# Reading the interface between a minibinder and a bacterial UPF0235 protein

The target is BN641_00475, a small bacterial protein of the UPF0235 family.

Target sequence: MSSKKQREITQNGKTGNTASPAGPVWLSTGEDGCILAVHAQPGAKRNAVAGIYNDRLKIALSAPPVDGKANAMLIRFIAETAGVPKSAVAVISGETSRTKRVRIRGLSSADAAAAFSPKNA

The site is built mostly from loops and neighbouring strands, with exposed prolines bordered by charged side chains. The binder is a helical minibinder of 90 residues.

Starting sequence: SNNMSDEELLEKAISWAEYFYNLLGRSDEDVDDYSMEDALSVIEEQRKFLKEVIYSNVLPDLDDEEIREVYEDVKKEVDRLFRILEERLQ

Every structure and outcome here comes from computation, and none has been measured in an experiment.

In the starting model, the binder's first helix lies across the site. Its Trp16 and Tyr19 cover a patch formed by the target's Pro42, Gly43, Pro64, Pro65 and Val66. Its Glu11 and Glu18, along with Asp32 in the following loop, form salt bridges with the target's Arg98. Each mutant is made from, and compared with, the best design so far, called the parent.

## The first helix and the loop that follows

Is it true that E8D+Y19I would impair recognition of the target? True: predicted recognition is severely impaired. In the parent, the binder's Tyr19 rests against the target's Pro42, Gly43, Pro64 and Pro65, while the binder's Glu8 only grazes the target's Thr96. The mutant cannot be placed on the target with confidence. Aromatic rings stack well on prolines, so isoleucine may be a poor substitute, although the shorter acid at position 8 could also contribute.

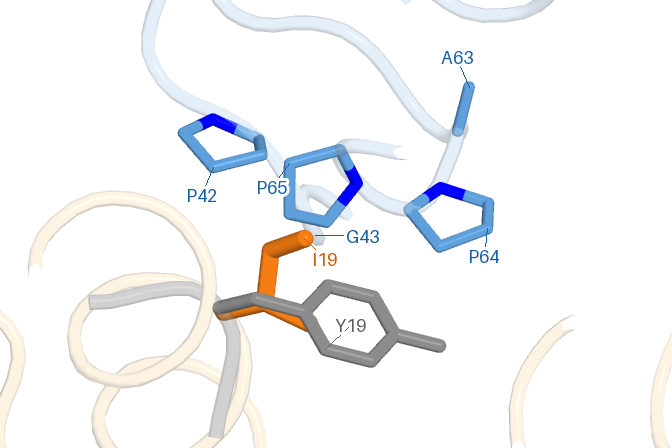
Y19I is overlaid on the parent's pose, with the old side chain gray, the new one orange and the target's Pro42, Gly43, Pro64 and Pro65 blue. Each close-up shows one of several predicted models, with close polar atoms joined by dashes; the discussion ignores those that don't recur across predictions.

What verdict would you give E8D+D30E? Unfavourable: predicted binding falls steeply. The binder's Glu8 and loop residue Asp30 only brush the target's Thr96 and Tyr53, respectively, yet the mutant has no reliable docked position. Both mutations preserve charge, and these light contacts do not explain the loss. Because E8D is shared with the previous mutant, it remains a suspect in both.

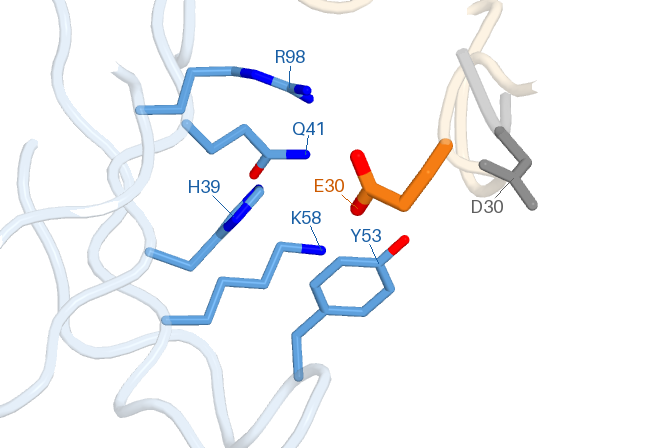
D30E is overlaid on the parent's pose near the target's His39, Gln41, Tyr53, Lys58 and Arg98.

Does I14K+R68E leave binding better or worse? Better, by a large predicted margin. In the first helix, Ile14 makes glancing contact with the target's Arg98, and Lys14 puts a positive charge near it, which would normally be unwelcome. Position 68, in the binder's third helix, has no lasting target contact before or after. Elsewhere, the binder's Asp30 gains a hydrogen bond to the target's Tyr53, so the benefit may be indirect. Neither mutation can be credited alone, and both go into the new parent.

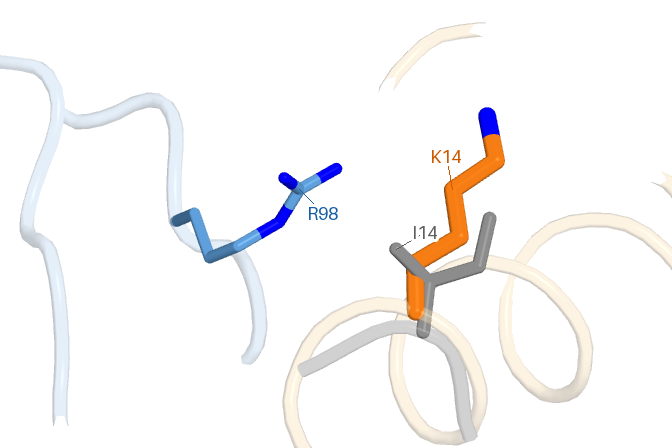
I14K is shown beside the target's Arg98.

How does D32N+E77K bind compared with this new parent? It is predicted to bind far more weakly. The parent's Asp32 hydrogen-bonds to the target's Tyr53 and Asn54 and pairs with its Arg98. The binder's Glu77, in the third helix, lies against the target's Val66, near its Asp67. No dependable complex emerges for the mutant. Lysine might seem a better neighbour for that aspartate, but neutral asparagine cannot keep the salt bridge, which is one plausible cost.

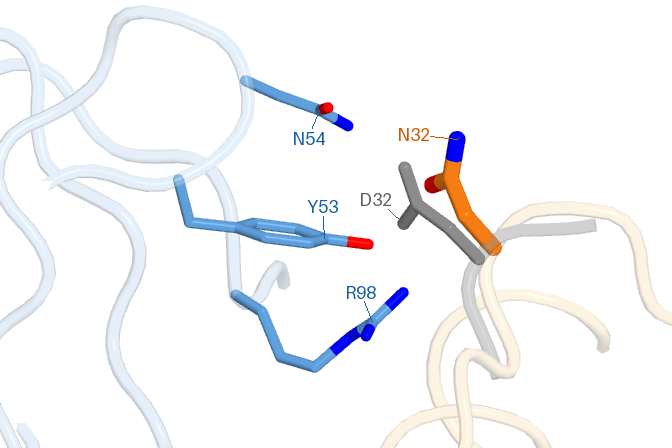
D32N is shown with the target's Tyr53, Asn54 and Arg98.

After E18N+D30S, how well does the binder bind? Probably much less well, according to the prediction. The binder's Glu18 leans on the target's Pro42 and pairs with its Arg98, whereas Asn18 only skims them. The binder's Ser30 loses the hydrogen bond to the target's Tyr53, and its Glu11 and Ser15 also give up contacts. These shorter, neutral side chains seem to lack the reach or charge of the acids they replace.

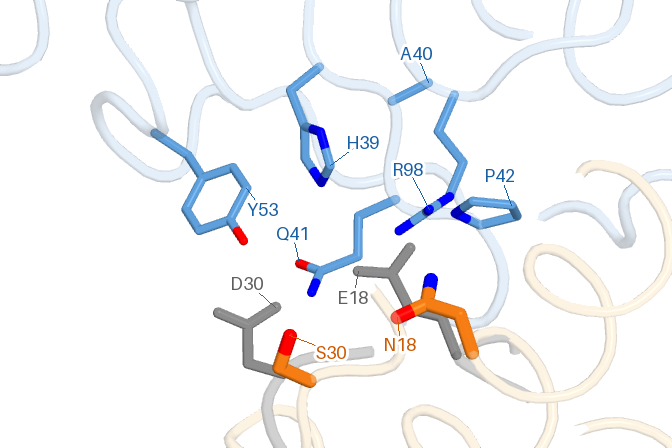
E18N+D30S is shown with the target's Gln41, Pro42, Tyr53 and Arg98.

## The proline patch and its flanks

Would E18H+L59E impair recognition? Yes, the predicted impairment is large, and the mutant's placement becomes uncertain. Histidine removes the negative charge that the binder's Glu18 offers the target's Arg98. Leu59, in the loop after the binder's second helix, rests on the target's Lys45 in the parent. Glutamate could in principle pair with that lysine, but any such attraction does not rescue the mutant.

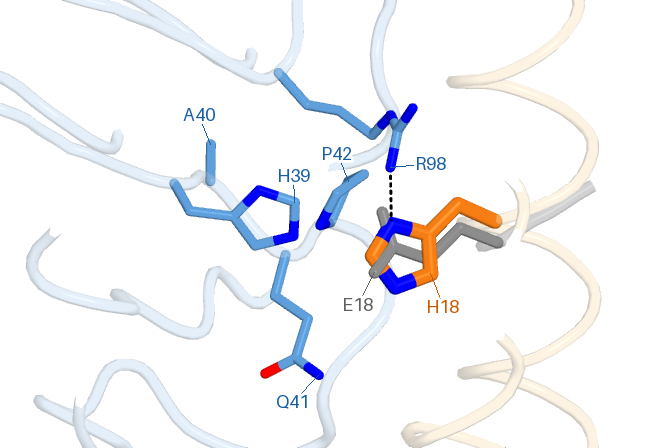
E18H is shown with the target's His39, Gln41, Pro42 and Arg98.

What is the verdict on Y19L+E77I? Strongly unfavourable for predicted binding, with no trustworthy arrangement of the complex. The mutant replaces both the binder's Tyr19 ring over the target's prolines and its Glu77 beside the target's Val66. This is another aliphatic replacement at position 19 that fares badly, suggesting that hydrophobicity alone is insufficient, though neither is tested by itself.

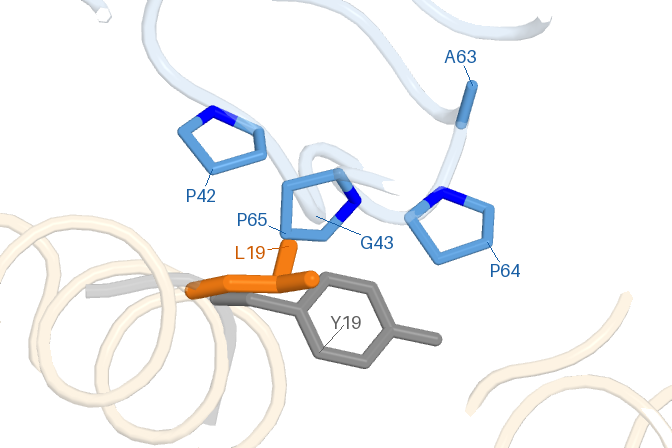
Y19L is overlaid on the parent's pose against the target's Pro42, Gly43, Pro64 and Pro65.

Is binding better or worse with L59Y+E77R? Far worse, the prediction says. The parent's Leu59 and Glu77 touch the target's Lys45 and Val66, respectively, but the mutant's position is too uncertain to assign new contacts. Arginine ought to complement the target's nearby Asp67, so simple charge matching does not account for the result. Either larger side chain may be hard to accommodate.

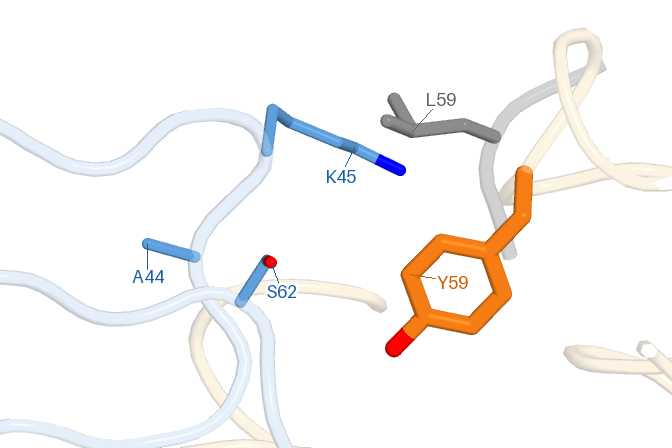
L59Y is overlaid on the parent's pose near the target's Ala44, Lys45 and Ser62.

How does S15D+N57Y compare with the parent? Its modelled binding is much weaker. The binder's small Ser15 fits against the target's Pro65 and Arg98, and Asp15 gains a salt bridge to the arginine but leaves the proline. In the binder's second helix, Tyr57 brushes the target's Lys45, where Asn57 has no regular contact. The binder picks up contacts through Leu23 and Pro60 while losing others through Glu11, Glu18 and Leu59, so the new salt bridge may come with a poorer overall fit.

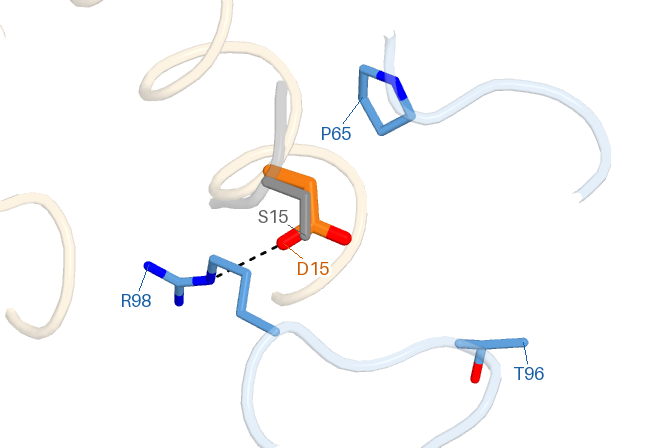
S15D is shown among the target's Pro65, Thr96 and Arg98.

How well does the binder do after N57M+E77D? It is expected to bind less well. The binder's position 57 still makes no persistent contact, and its Asp77 keeps touching the target's Val66 without the close approach to its Asp67. That looks harmless, but the binder's Glu11 loses its hydrogen bond to the target's Ser97, and its Leu59 leaves the target's Lys45. Those losses may outweigh any relief from repulsion.

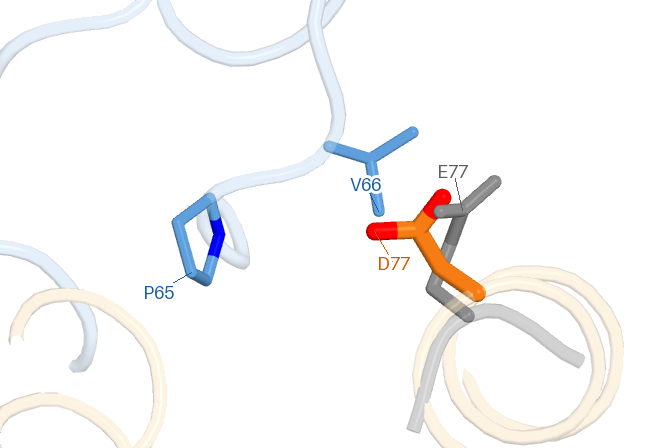
E77D is shown beside the target's Pro65 and Val66.

Is it true that W16L+D30L would impair recognition? True, and greatly so in the prediction, which finds no convincing way to seat the mutant. The parent's Trp16 spans the target's Pro64, Pro65 and Val66, a surface that leucine is probably too small to cover. Leucine at binder position 30 also cannot make the side-chain hydrogen bond to the target's Tyr53. Either loss could matter.

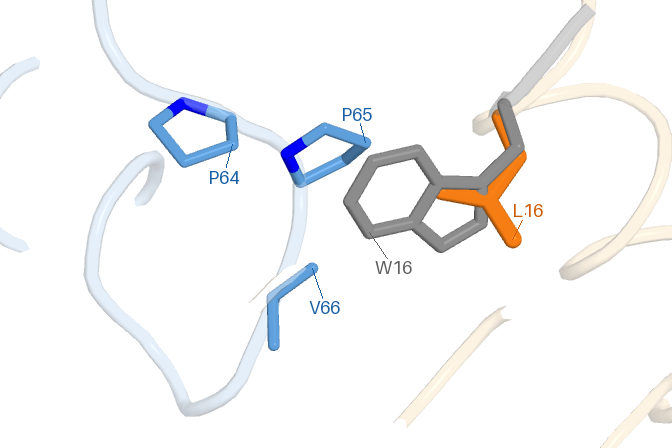
W16L is shown against the target's Pro64, Pro65 and Val66.

## The binder's loops and neighbouring helices

What verdict does D32Q+L59E earn? Unfavourable: computed binding goes down. The binder's Gln32 keeps only faint contact with the target's Tyr53, Asn54 and Arg98, in place of the aspartate's hydrogen bonds and salt bridge. The binder's Glu59 hydrogen-bonds to the target's Ser62 and gives up leucine's contact with its Lys45. Together with the earlier D32N mutant, this suggests that the short, charged aspartate suits its place.

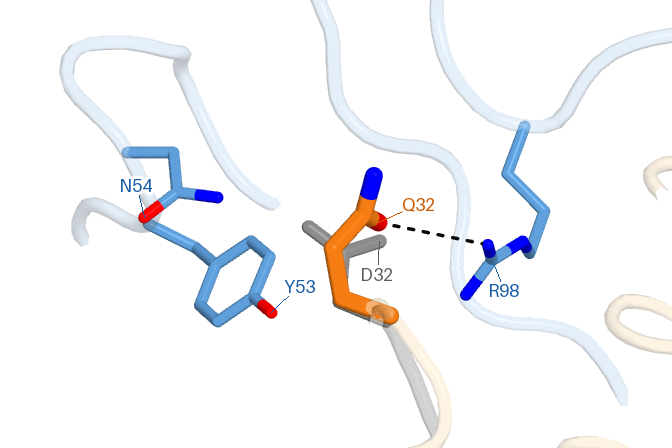
D32Q is shown with the target's Tyr53, Asn54 and Arg98.

Does N22R+D73T leave binding better or worse? Much worse, as modelled. In the first helix, Arg22 still touches the target's Gln41 and Gly43 but lacks the hydrogen bond from the binder's Asn22 to the backbone of the target's Pro42. In the third helix, Thr73 turns a salt bridge with the target's Lys69 into simple contact. Backbone hydrogen bonds demand precise geometry, so the asparagine may be hard to replace, but the two effects are not separated.

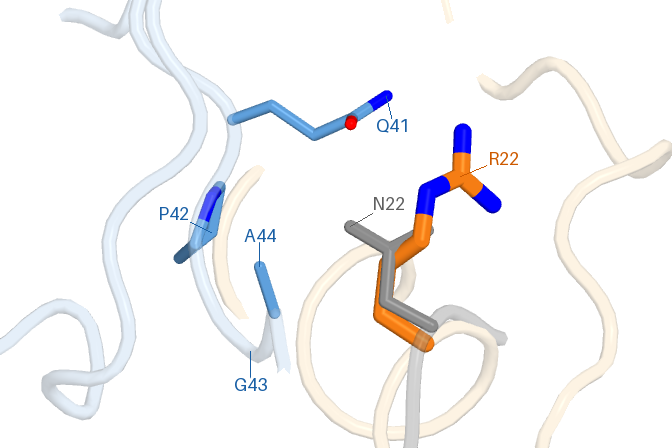
N22R is shown along the target's Gln41, Pro42, Gly43 and Ala44.

How does S15M+W16H bind relative to the parent? More weakly, by prediction. The binder's Met15 keeps serine's contacts and also reaches the target's Thr96 and Ser97. The binder's His16 retains the target's Pro65 but lets go of its Pro64 and Val66. Other contacts shift too, and the binder's Asp30 loses its hydrogen bond. The extra reach apparently fails to offset the smaller ring, or itself disturbs the fit.

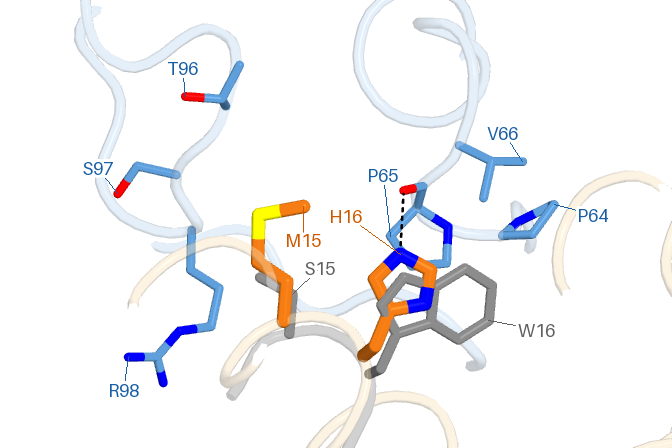
S15M+W16H is shown with the target's Pro64 to Val66 and Thr96 to Arg98.

After A39L+L59S, how well does the binder bind? Probably better than before, the prediction indicates. The binder's Ser59 exchanges leucine's packing against the target's Lys45 for a hydrogen bond to that residue's backbone, a good job for a small hydroxyl. The binder's Leu23 now meets the target's Gly43, and its Lys14 no longer sits close to the target's Arg98, though its Asp32 loses some packing. Position 39, in the binder's second helix, makes no sustained target contact either way, but leucine there might help internally. The credit cannot be divided, and both mutations join the parent.

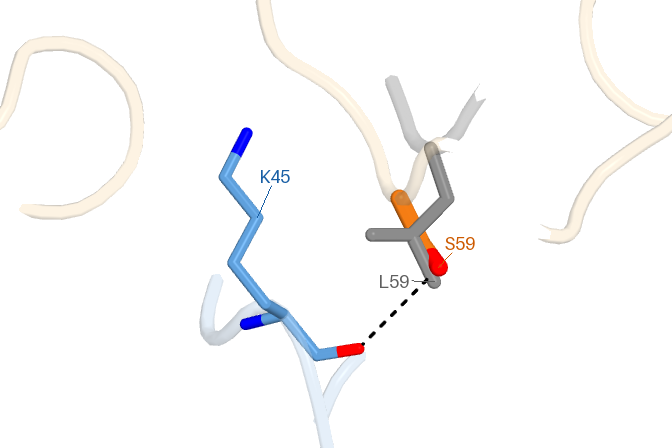
L59S is shown beside the target's Lys45.

## The helices facing the target's Lys69 and Arg98

Would S15Q+D73L impair recognition relative to this updated parent? Yes, predicted recognition is impaired. The binder's Gln15 keeps serine's contacts with the target's Pro65 and Arg98, while its Leu73 trades a salt bridge for packing against the target's Val66 and Lys69. Meanwhile, the binder's Trp16 and Glu18 lose touch with the target's Pro64 and Pro42, respectively. Every larger residue tried at position 15 accompanies that Glu18 loss, hinting that bulk there nudges the helix.

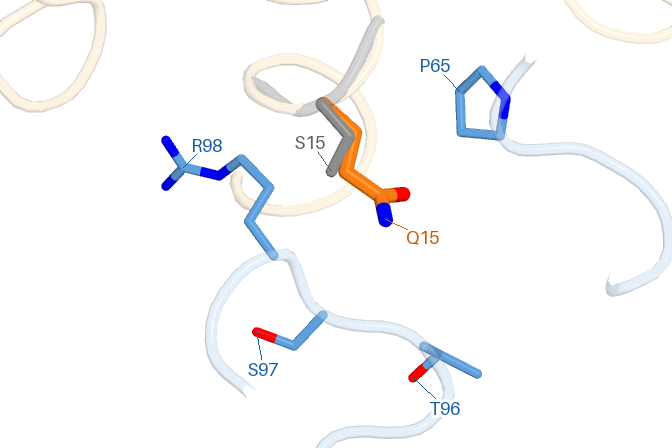
S15Q is shown among the target's Pro65, Thr96, Ser97 and Arg98.

What verdict would you give S56N+D73A? Neutral: predicted binding is about level, and the parent is kept. Position 56, in the binder's second helix, has no consistent target contact in either form. The binder's Ala73 gives up the salt bridge to the target's Lys69 and merely grazes its Val66. That bridge therefore looks dispensable here, which shifts suspicion toward N22R and S15Q in the earlier pairs.

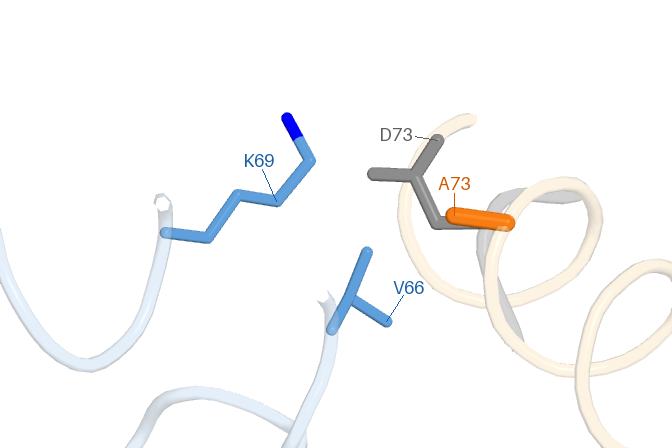
D73A is shown with the target's Val66 and Lys69.

Is binding better or worse with E18N+V31I? Far worse, as computed. In this parent, Glu18 hydrogen-bonds to the target's His39, lies against its Gln41 and Pro42, and pairs with its Arg98. Asn18 keeps only packing against the arginine. The binder's loop residue 31 loses a marginal contact with that same arginine, and its Glu11 loses the hydrogen bond to the target's Ser97. As in the earlier E18N mutant, the missing glutamate is a likely cause.

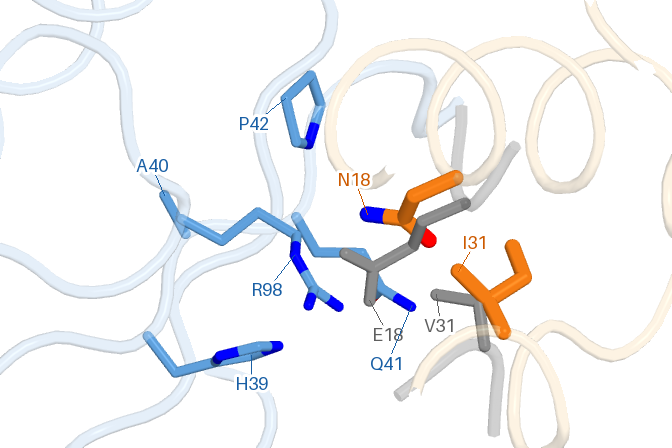
E18N+V31I is shown with the target's His39, Gln41, Pro42 and Arg98.

## The whole interface

The best design overall carries I14K+A39L+L59S+R68E. Its interface is modelled with confidence, and its predicted binding is far better than that of the start.

Final sequence: SNNMSDEELLEKAKSWAEYFYNLLGRSDEDVDDYSMEDLLSVIEEQRKFLKEVIYSNVSPDLDDEEIEEVYEDVKKEVDRLFRILEERLQ

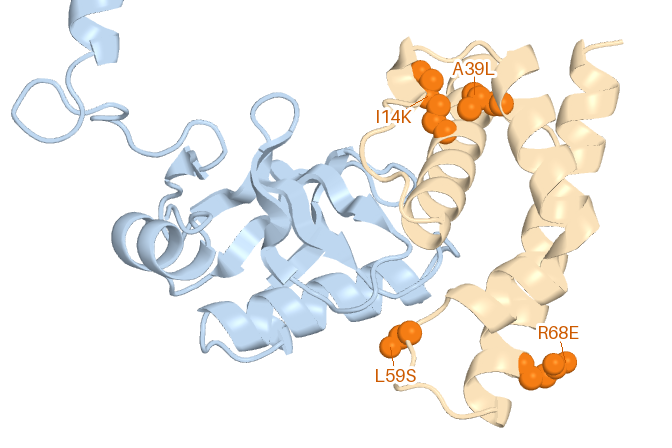
The final complex shows the target in pale blue and the binder in pale orange, with side chains that differ from the start as orange spheres.

Because the mutations come in pairs, preferences at single positions remain inferences. The predictions favour broad aromatic side chains at binder positions 16 and 19 over the target's prolines, with a small serine at 15. They favour the binder's acids Glu11, Glu18 and Asp32 around the target's Arg98, and its Asp30 beside the target's Tyr53. Short polar side chains, the binder's Asn22 and Ser59, suit the target's backbone at Pro42 and Lys45.

The binder's Lys14, Leu39 and Glu68 are worth keeping although their roles are unclear. Its Asp73 appears replaceable, whereas no mutant that alters its Glu77 matches the parent. Above all, the predictions argue against shrinking the aromatic rings, neutralising the acids that face the target's Arg98 and Tyr53, or enlarging binder positions 15 and 22.